# Redesigning a minibinder for *Thermus thermophilus* 6,7-dimethyl-8-ribityllumazine synthase

The target was 6,7-dimethyl-8-ribityllumazine synthase from *Thermus thermophilus*, and the binder was an 84-residue minibinder.

Target sequence: MKPKTLSPILTAKGVRLAIAVGRFNERVTKLLLEGALEAYARLGGDPAEVLVAWVPGSFELPLVAKRLAQRPDVDAVVALGAVIRGETPHFEYVAGQAASGLMQAMLQTEKPIVFGVLTTNTPEEAQERAGGKAGNKGAEAVFTAIEMVRLLEAISR

Starting binder sequence: SETFQQQLLRLIEKARRYYERIAEENDGEVREEAREMIARLDEFAERTREAGDDPSALLEIIEEVYDLWEEFFRWLFRWLQENQ

Here is the predicted structure of the unmutated complex.
């Protein structure tokens, strides 16, 4: 077990999280979602209070993530998806537009919108990063989101 | 209409302005780290110009821009814990 410092600052208590998750490659993205909700709970959040929005695929993530971040009752957004070369048509375009759109949405809303989208060359690689031997990118995205919320509070933005 | 390259260049400039604001509002190690991020974004902008409309190259760059953003905030979070 890799230790992570659980200081009083790194807590999800009082952080209102929303998750946008792509249905394309749902076998993988549901594992990302499970990892994200588990990490949020481990950090002291209540998973039952998390707003979860399912969208068709990673290309649709930026619009929904922006709408969620614009809600006054949302402090951070995690975007979850799986873009796999050979299975996602126009792989580079879909992955690139998802990443670009999510970053743009984060800068426009000034709230954390964390990129939890797997961009892999094989389905096996995606499964390894969705709760396999390489960890869970959804869980990692939640840790990052909570860190960013606490940081933004600290710098008074 | 705007190309992927043009979109990425505009995104890099917006991210650059965010780090500039951090550098202006802070001093010491936080200021210096923000300036380092600006320098890296300038390198990414140059690579973006060189990439033209190559979608694989542009995808690599945007993922690195996102990784850089996450690295900075992770670094700053630890810095704040150690310097309270």
């Amino acid at each position: 077990m890799k230790p992570k410092t659980l200081s009083p600052i790194l807590t999800a208590k009082g952080v209102r999280l929303a998750i946008a998750v792509g249905r394309f490659n749902e076998r993988v993205t549901k594992l990302l979602l499970e990892g994200a909700l588990e990490a949020y709970a481990r950090l002291g959040g209540d998973p039952a209070e998390v707003l979860v929005a399912w969208v068709p695929g990673s290309f649709e993530l930026p619009l929904v993530a922006k709408r969620l971040a614009q809600r006054p009752d949302v402090d951070a957004v995690v975007a979850l998806g799986a873009v796999i070369r050979g299975e996602t048509p126009h792989f580079e375009y879909v992955a690139g537009q998802a990443a670009s759109g999510l970053m743009q949405a984060m800068l426009q809303t000034e709230k954390p919108i964390v990129f939890g989208v797997l961009t892999t060359n094989t389905p096996e690689e995606a499964q390894e990063r969705a709760g396999g031997k390489a960890g869970n990118k959804g869980a990692e995205a939640v840790f990052t989101a909570i860190e960013m919320v606490r940081l933004l509070e600290a710098i008074s933005r | 209409s705007e190309t992927f390259q043009q979109q990425l260049l505009r995104l890099i400039e917006k991210a650059r302005r965010y780090y500039e604001r951090i550098a202006e509002e802070n001093d010491g190690e936080v200021r210096e780290e923000a300036r380092e991020m600006i320098a890296r974004l300038d390198e990414f902008a140059e690579r973006t110009r060189e990439a033209g409309d190559d979608p694989s190259a542009l995808l690599e760059i945007i993922e690195e821009v996102y990784d850089l953003w996450e690295e900075f905030f992770r670094w700053l979070f630890r810095w704040l814990q150690e310097n309270q």

Every structure and every binding outcome below was computed with a model; none was measured in the laboratory.

## E63Q with R74N

The first mutant carried two replacements on the binder's third helix, E63Q and R74N. Its predicted affinity class was compromised, so the starting design remained the running best. Before the change, binder Glu63 hydrogen-bonded to target Thr119, on a strand, while Arg74 only grazed target Thr144. In the mutant, neither new side chain could be placed with confidence. Both replacements removed a charge, which may have mattered, but the pair cannot be separated here.

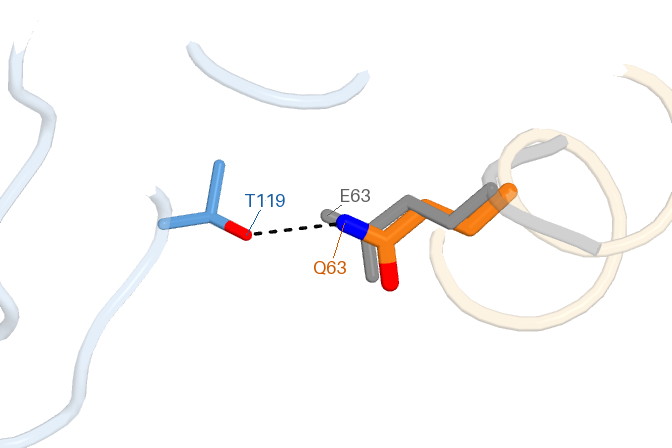
Close-up of E63Q, with the old side chain in gray, the new one in orange and target residue Thr119 in blue. Each close-up shows one of several predicted models, with close polar atoms joined by dashes; the text goes by what most predictions agree on, which may be fewer bonds.

## L76Y

This mutant had one replacement, L76Y, toward the end of the binder's third helix. In comparison to the running best, it showed a predicted loss of affinity for the target. Leu76 had rested against target Leu151, a nonpolar contact on one of the target's helices. The model found no reliable position for Tyr76. Tyrosine is bulkier than leucine and carries a polar hydroxyl, so it was probably a poor match for a spot that had held a compact, greasy side chain.

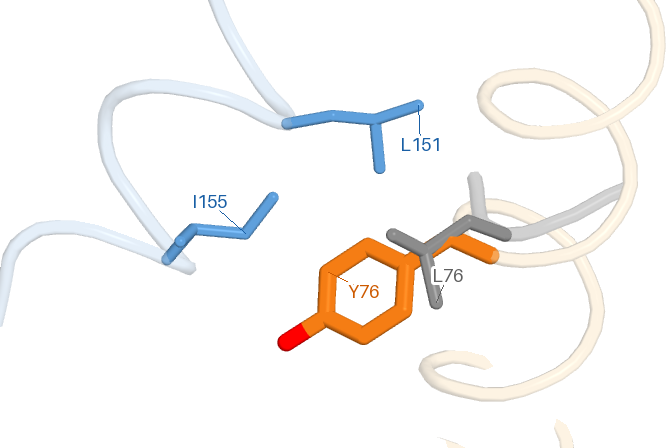
Close-up of L76Y, with target residues Leu151 and Ile155.

## Q7Y with F77K

Here the replacements sat on different helices: Q7Y on the first and F77K on the third. The variant's predicted target affinity was lower than that of the running best, which therefore stayed in place. Gln7 had hydrogen-bonded to target Gln97, and Phe77 had lain against target Glu147. Both contacts became uncertain in the mutant. Lysine could in principle have paired with the acidic Glu147, but opposite charge evidently did not rescue this combination. Which replacement did the harm was left open.

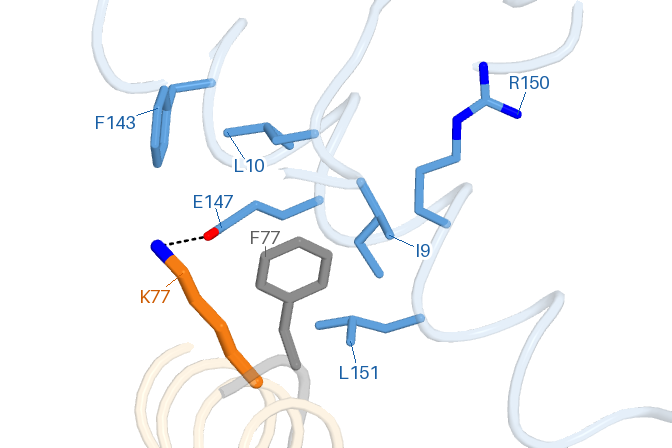
Close-up of F77K, with target residues Ile9, Leu10, Phe143, Glu147, Arg150 and Leu151.

## Q7R with L11I

This mutant paired Q7R with L11I, both on the binder's first helix. With the running best as the baseline, the two together were predicted to raise affinity for the target, and both were carried forward. Arg7 kept the hydrogen bond to target Gln97 and added one to Gln104. Ile11 touched the same three target residues as Leu11 had: Ser100, Met103 and Gln104. The longer, polar arginine may have helped by reaching a second glutamine, though the share owed to each replacement was unknown.

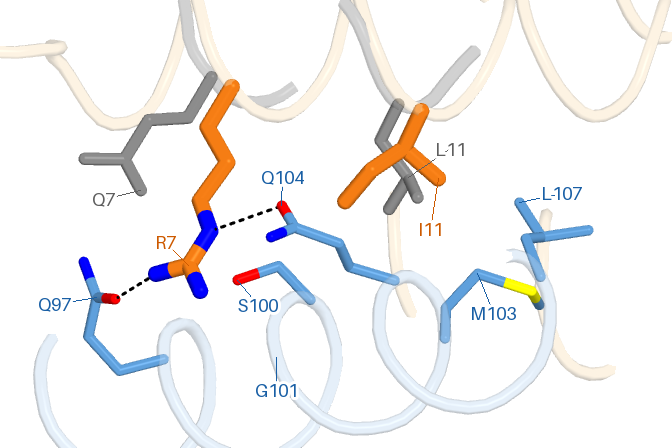
Close-up of Q7R and L11I, with target residues Gln97, Ser100, Gly101, Met103, Gln104 and Leu107.

## K14A

One replacement was made, K14A, farther along the first helix. Once it was introduced, the interaction between binder and target was predicted to persist essentially unaltered, and the running best was kept. Lys14 had made only marginal contact with target Leu107 and Gln108, and Ala14 still brushed Leu107. Elsewhere, binder Tyr66 shifted its hydrogen bond from the backbone of target Ile113 to that of Ala99, and Pro55 gained contact with Glu92. With so little contact at stake, trimming the lysine probably cost little.

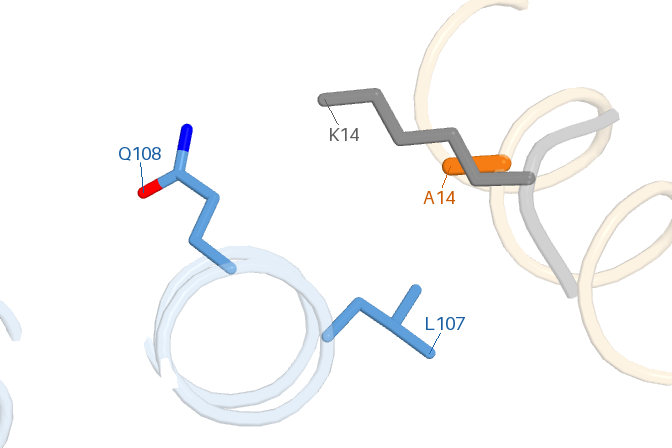
Close-up of K14A, with target residues Leu107 and Gln108.

## Y66E

The replacement was Y66E, in the middle of the third helix. Predicted affinity class: compromised, with no change to the running best. Tyr66 had been surrounded by target Ala99, Leu102, Met103 and Phe115, and had hydrogen-bonded to the backbone of Met103 and Ile113. None of this could be confidently recovered with Glu66. A negative charge was likely a bad fit among so many nonpolar neighbors.

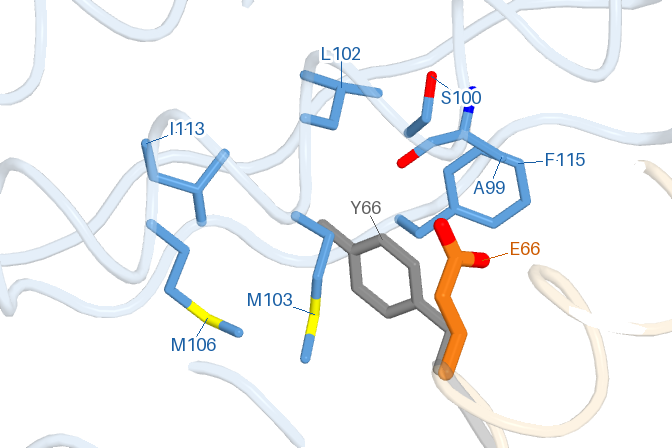
Close-up of Y66E, with target residues Ala99, Ser100, Leu102, Met103, Met106, Ile113 and Phe115.

## S56Q with L76Y

Two replacements on the third helix came together, S56Q and L76Y. In comparison to the running best, the mutant showed a predicted loss of affinity, and neither replacement was kept. Ser56 had hydrogen-bonded to target Glu92, and Leu76 had touched target Leu151; the model was unsure of both new side chains. L76Y had already been unfavorable alone, against the starting design, so its bulk and hydroxyl may account for the drop. The effect of S56Q could not be judged.

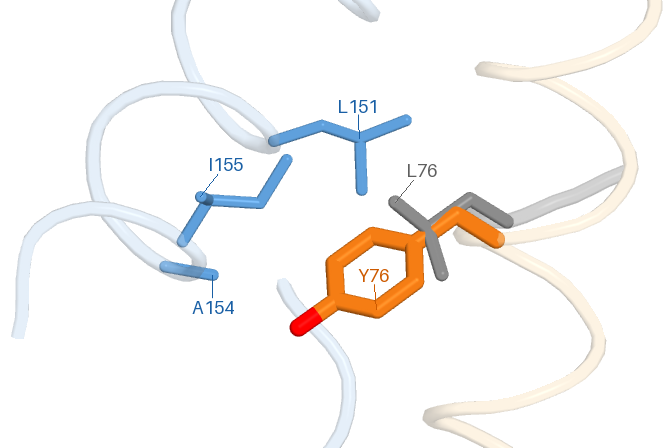
Close-up of L76Y, with target residues Leu151, Ala154 and Ile155.

## R10H with F77E

This mutant combined R10H on the first helix with F77E on the third. Its target affinity was predicted to be far lower than that of the running best, which stood. Arg10 had hydrogen-bonded to target Gln104. Phe77 had sat against target Pro8 and Leu10, in a loop, and against Glu147. No dependable placement emerged for His10 or Glu77. Swapping an aromatic ring for a charge beside Pro8 and Leu10 was probably unfavorable, but R10H may have contributed too.

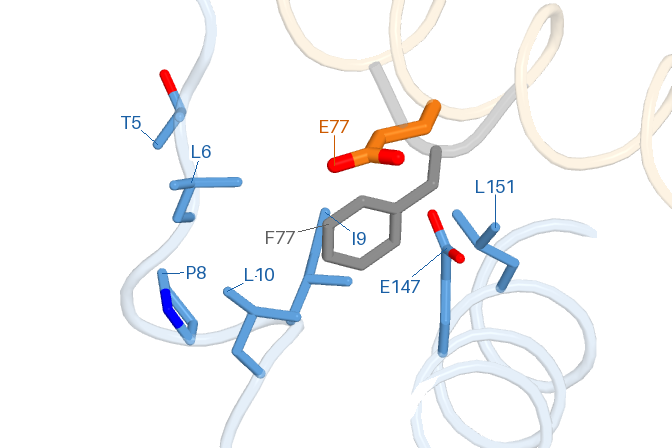
Close-up of F77E, with target residues Thr5, Leu6, Pro8, Ile9, Leu10, Glu147 and Leu151.

## E63L

The single replacement was E63L, on the third helix. With the running best as the baseline, it was predicted to raise affinity for the target, and Leu63 was carried forward. Glu63 had hydrogen-bonded to target Thr119. Leu63 gave that up and instead lay against target Phe115, while binder Phe77 lost its contact with Leu10. The likely reason for the gain was simple: a nonpolar side chain suits a phenylalanine neighbor better than a charged one does.

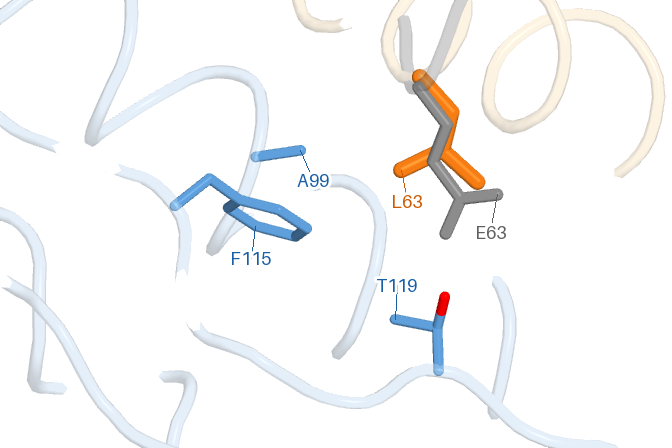
Close-up of E63L, with target residues Ala99, Phe115 and Thr119.

## I62L

Next door on the third helix, the replacement was I62L. Once it was introduced, the interaction between binder and target was predicted to weaken greatly, and Ile62 was retained. Yet Leu62 touched the same target residues, Ala99 and Ser100. Arg7 lost its hydrogen bond to Gln97 and Tyr66 lost contact with Leu102, while Phe77 regained Leu10. These shifts do not fully explain so large a drop. The two side chains are equal in size and differ only in branching, so shape may have been the issue.

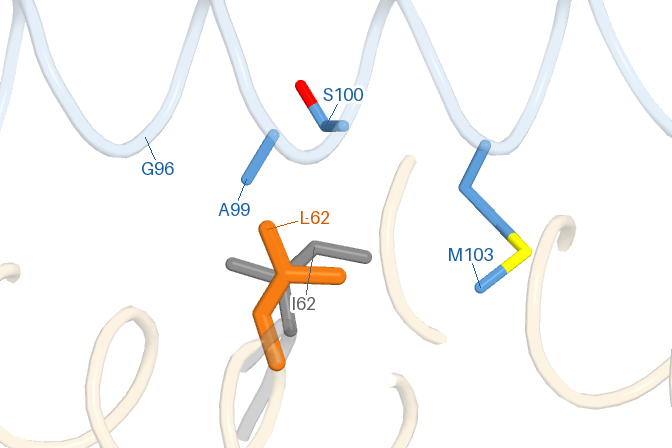
Close-up of I62L, with target residues Gly96, Ala99, Ser100 and Met103.

## Y66W

This mutant returned to position 66 with Y66W. Its affinity class was predicted to be greatly improved, and Trp66 entered the running best. Trp66 kept every side-chain neighbor Tyr66 had on the target: Ala99, Leu102, Met103, Met106 and Phe115. Its hydrogen bond went to the backbone of Ala99 rather than Ile113. Since the neighbors were unchanged, the contacts alone do not account for the size of the gain; tryptophan's less polar character may have suited this greasy setting better than tyrosine's hydroxyl.

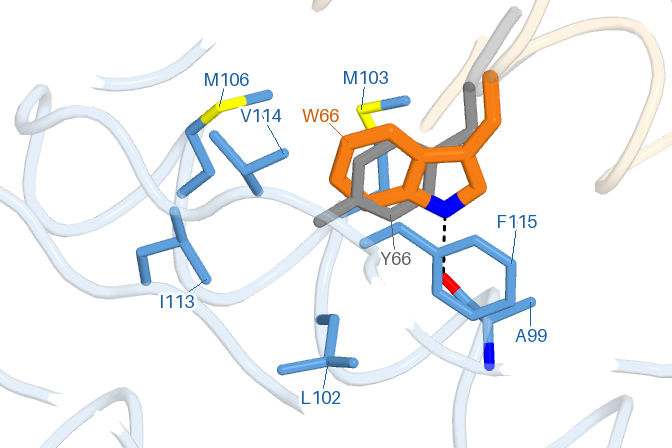
Close-up of Y66W, with target residues Ala99, Leu102, Met103, Met106, Ile113, Val114 and Phe115.

## F4M with Y18I

Two replacements on the first helix were made together, F4M and Y18I. In comparison to the running best, the mutant showed a predicted gain in affinity, and both were carried forward. Phe4 had touched target Gly96; Met4 touched Gly96 and Gln97. Position 18 stayed peripheral, with Tyr18 grazing Leu152 and Ile18 grazing Leu107. Arg7 gained contact with Gln104 and Val65 with Met103, while Arg10 lost its hydrogen bond to Gln104. Methionine's flexibility may have helped it fit, but the pair was not separated.

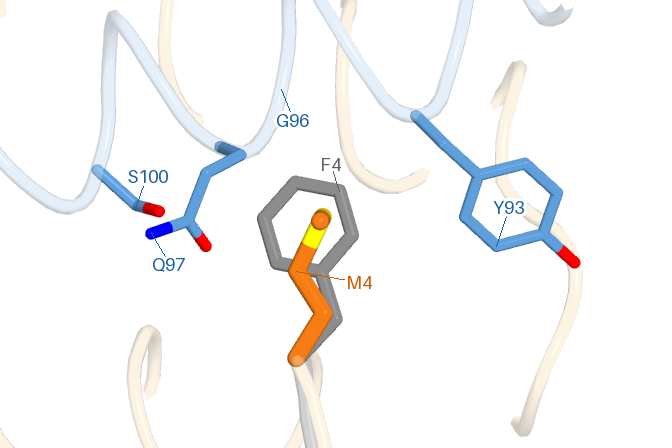
Close-up of F4M, with target residues Tyr93, Gly96, Gln97 and Ser100.

## I11V with L76I

This mutant carried I11V on the first helix and L76I on the third. Its target affinity was predicted to be far lower than that of the running best, which was left unchanged. Val11 kept target Met103 and Gln104 but lost Ser100, and Ile76 still met Leu151. Arg7 also lost a hydrogen bond to Ser100, and binder Gln81 lost contact with Pro8. Valine is smaller than isoleucine, which may explain the lost contact at position 11, but blame for the large drop could not be assigned.

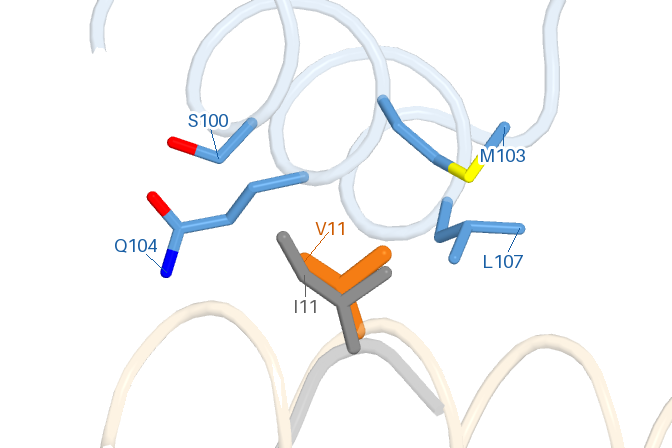
Close-up of I11V, with target residues Ser100, Met103, Gln104 and Leu107.

## I11L

Position 11 was then changed alone, with I11L, restoring the starting residue. With the running best as the baseline, this was predicted to keep affinity about where it was, and Ile11 stayed. Leu11 met the same target trio, Ser100, Met103 and Gln104. Around it, Arg10 regained a hydrogen bond to Gln104, while Arg7 lost contact with Gln104 and Trp69 with Met103. Leucine and isoleucine are equally large and nonpolar, which probably made them interchangeable here.

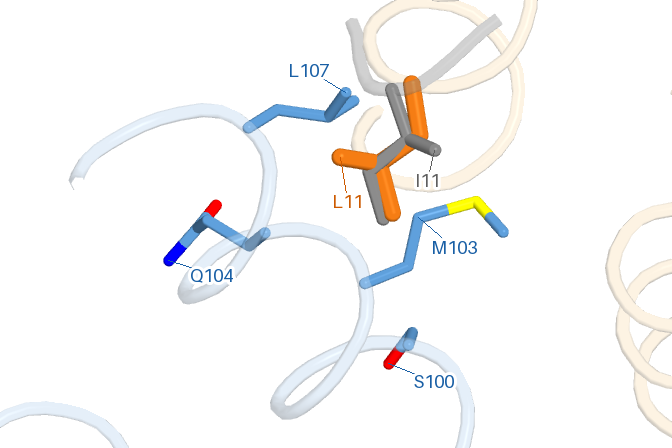
Close-up of I11L, with target residues Ser100, Met103, Gln104 and Leu107.

## W66M

The replacement was W66M, at the center of the third helix. Once it was introduced, the interaction between binder and target was predicted to persist nearly unaltered, and Trp66 was retained. Met66 kept target Ala99, Met103 and Phe115, but lost Leu102, Met106 and the hydrogen bond to the backbone of Ala99. The lost contacts would have suggested a penalty. Methionine is also long and nonpolar, so that character may have mattered more here than the ring or the hydrogen bond.

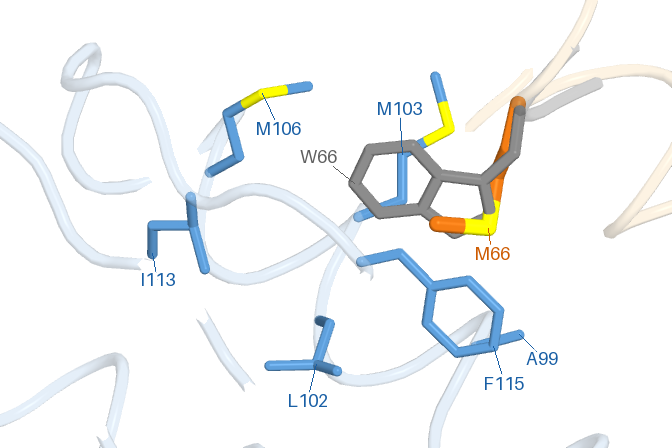
Close-up of W66M, with target residues Ala99, Leu102, Met103, Met106, Ile113 and Phe115.

## Q81A

Near the end of the third helix, the replacement was Q81A. Its affinity class was predicted to be about unaltered, so the running best kept Gln81. That side chain had lain against target Pro8 and hydrogen-bonded to its backbone. Ala81 was too short to do the same and only skimmed Ser7 and Pro8. The polar contact was apparently worth little in the model.

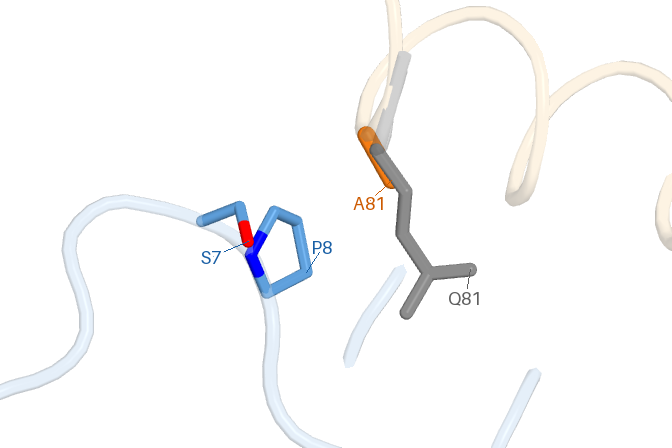
Close-up of Q81A, with target residues Ser7 and Pro8.

## M4F with R7Q

This mutant put two starting residues back on the first helix, M4F and R7Q. In comparison to the running best, it showed almost no predicted change in affinity, and Met4 and Arg7 were kept. Phe4 touched target Gly96 but not Gln97. Gln7 held its hydrogen bond to Gln97 but lost Arg7's contacts with Ser100 and Gln104. Arg10 gained a hydrogen bond to Gln104, which may have offset part of the loss.

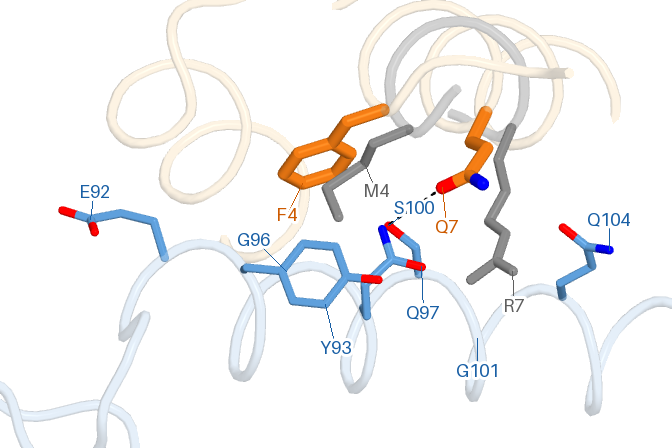
Close-up of M4F and R7Q, with target residues Glu92, Tyr93, Gly96, Gln97, Ser100, Gly101 and Gln104.

## The overall best design

The overall best was the running best left by F4M with Y18I. It differed from the start by F4M, Q7R, L11I, Y18I, E63L and Y66W. Its affinity was predicted to be far higher than the starting design's, and the model placed its interface with confidence.

Final binder sequence: SETMQQRLLRIIEKARRIYERIAEENDGEVREEAREMIARLDEFAERTREAGDDPSALLEIILEVWDLWEEFFRWLFRWLQENQ

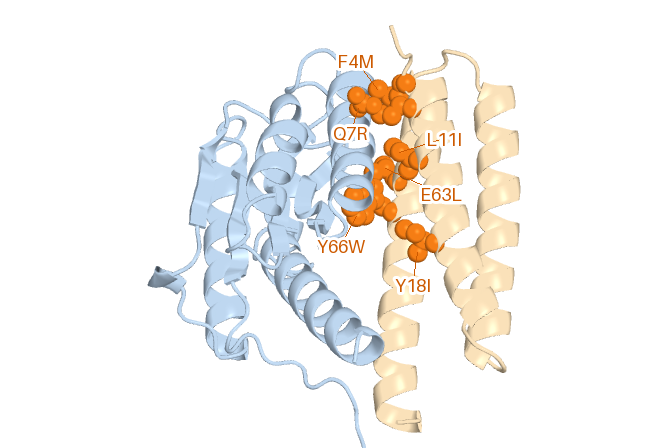
The whole final complex, with the target in pale blue, the binder in pale orange and the side chains that differ from the start as orange spheres.

## What this target wants from a binder

The predictions favored a nonpolar ridge along the binder's third helix, set against the target helix containing Ala99 and Met103 and the neighboring strand residue Phe115. Position 66 was its center. It favored a large, nonpolar side chain: Trp was far better than Tyr, Met was about as good as Trp, and Glu was unfavorable. Position 63 favored Leu beside Phe115; Gln there did worse, though only alongside R74N.

Position 62 favored Ile, and even Leu carried a large predicted cost. Position 76 favored Leu against target Leu151. Tyr was unfavorable there, while Ile was tried only together with I11V. At position 77, Phe beside Pro8, Leu10 and Glu147 looks worth keeping: Lys and Glu both appeared in weaker mutants, though never alone. Leu59, Trp69, Phe73 and Leu80 also lined this face in the final model but were never varied.

The first helix was more forgiving. Position 11 accepted Ile or Leu against Ser100, Met103 and Gln104, with Val doubtful. Position 7 favored a polar side chain that could reach Gln97; Arg and Gln looked similar when position 4 changed too, just as Met and Phe did at position 4. Lys14 and Gln81 could each become Ala at little predicted cost.

The predictions therefore advise against putting charge into the nonpolar center or bulk at position 76, and against assuming that similar side chains are interchangeable. The separate effects of changes at positions 10, 18, 56 and 74 remain unresolved.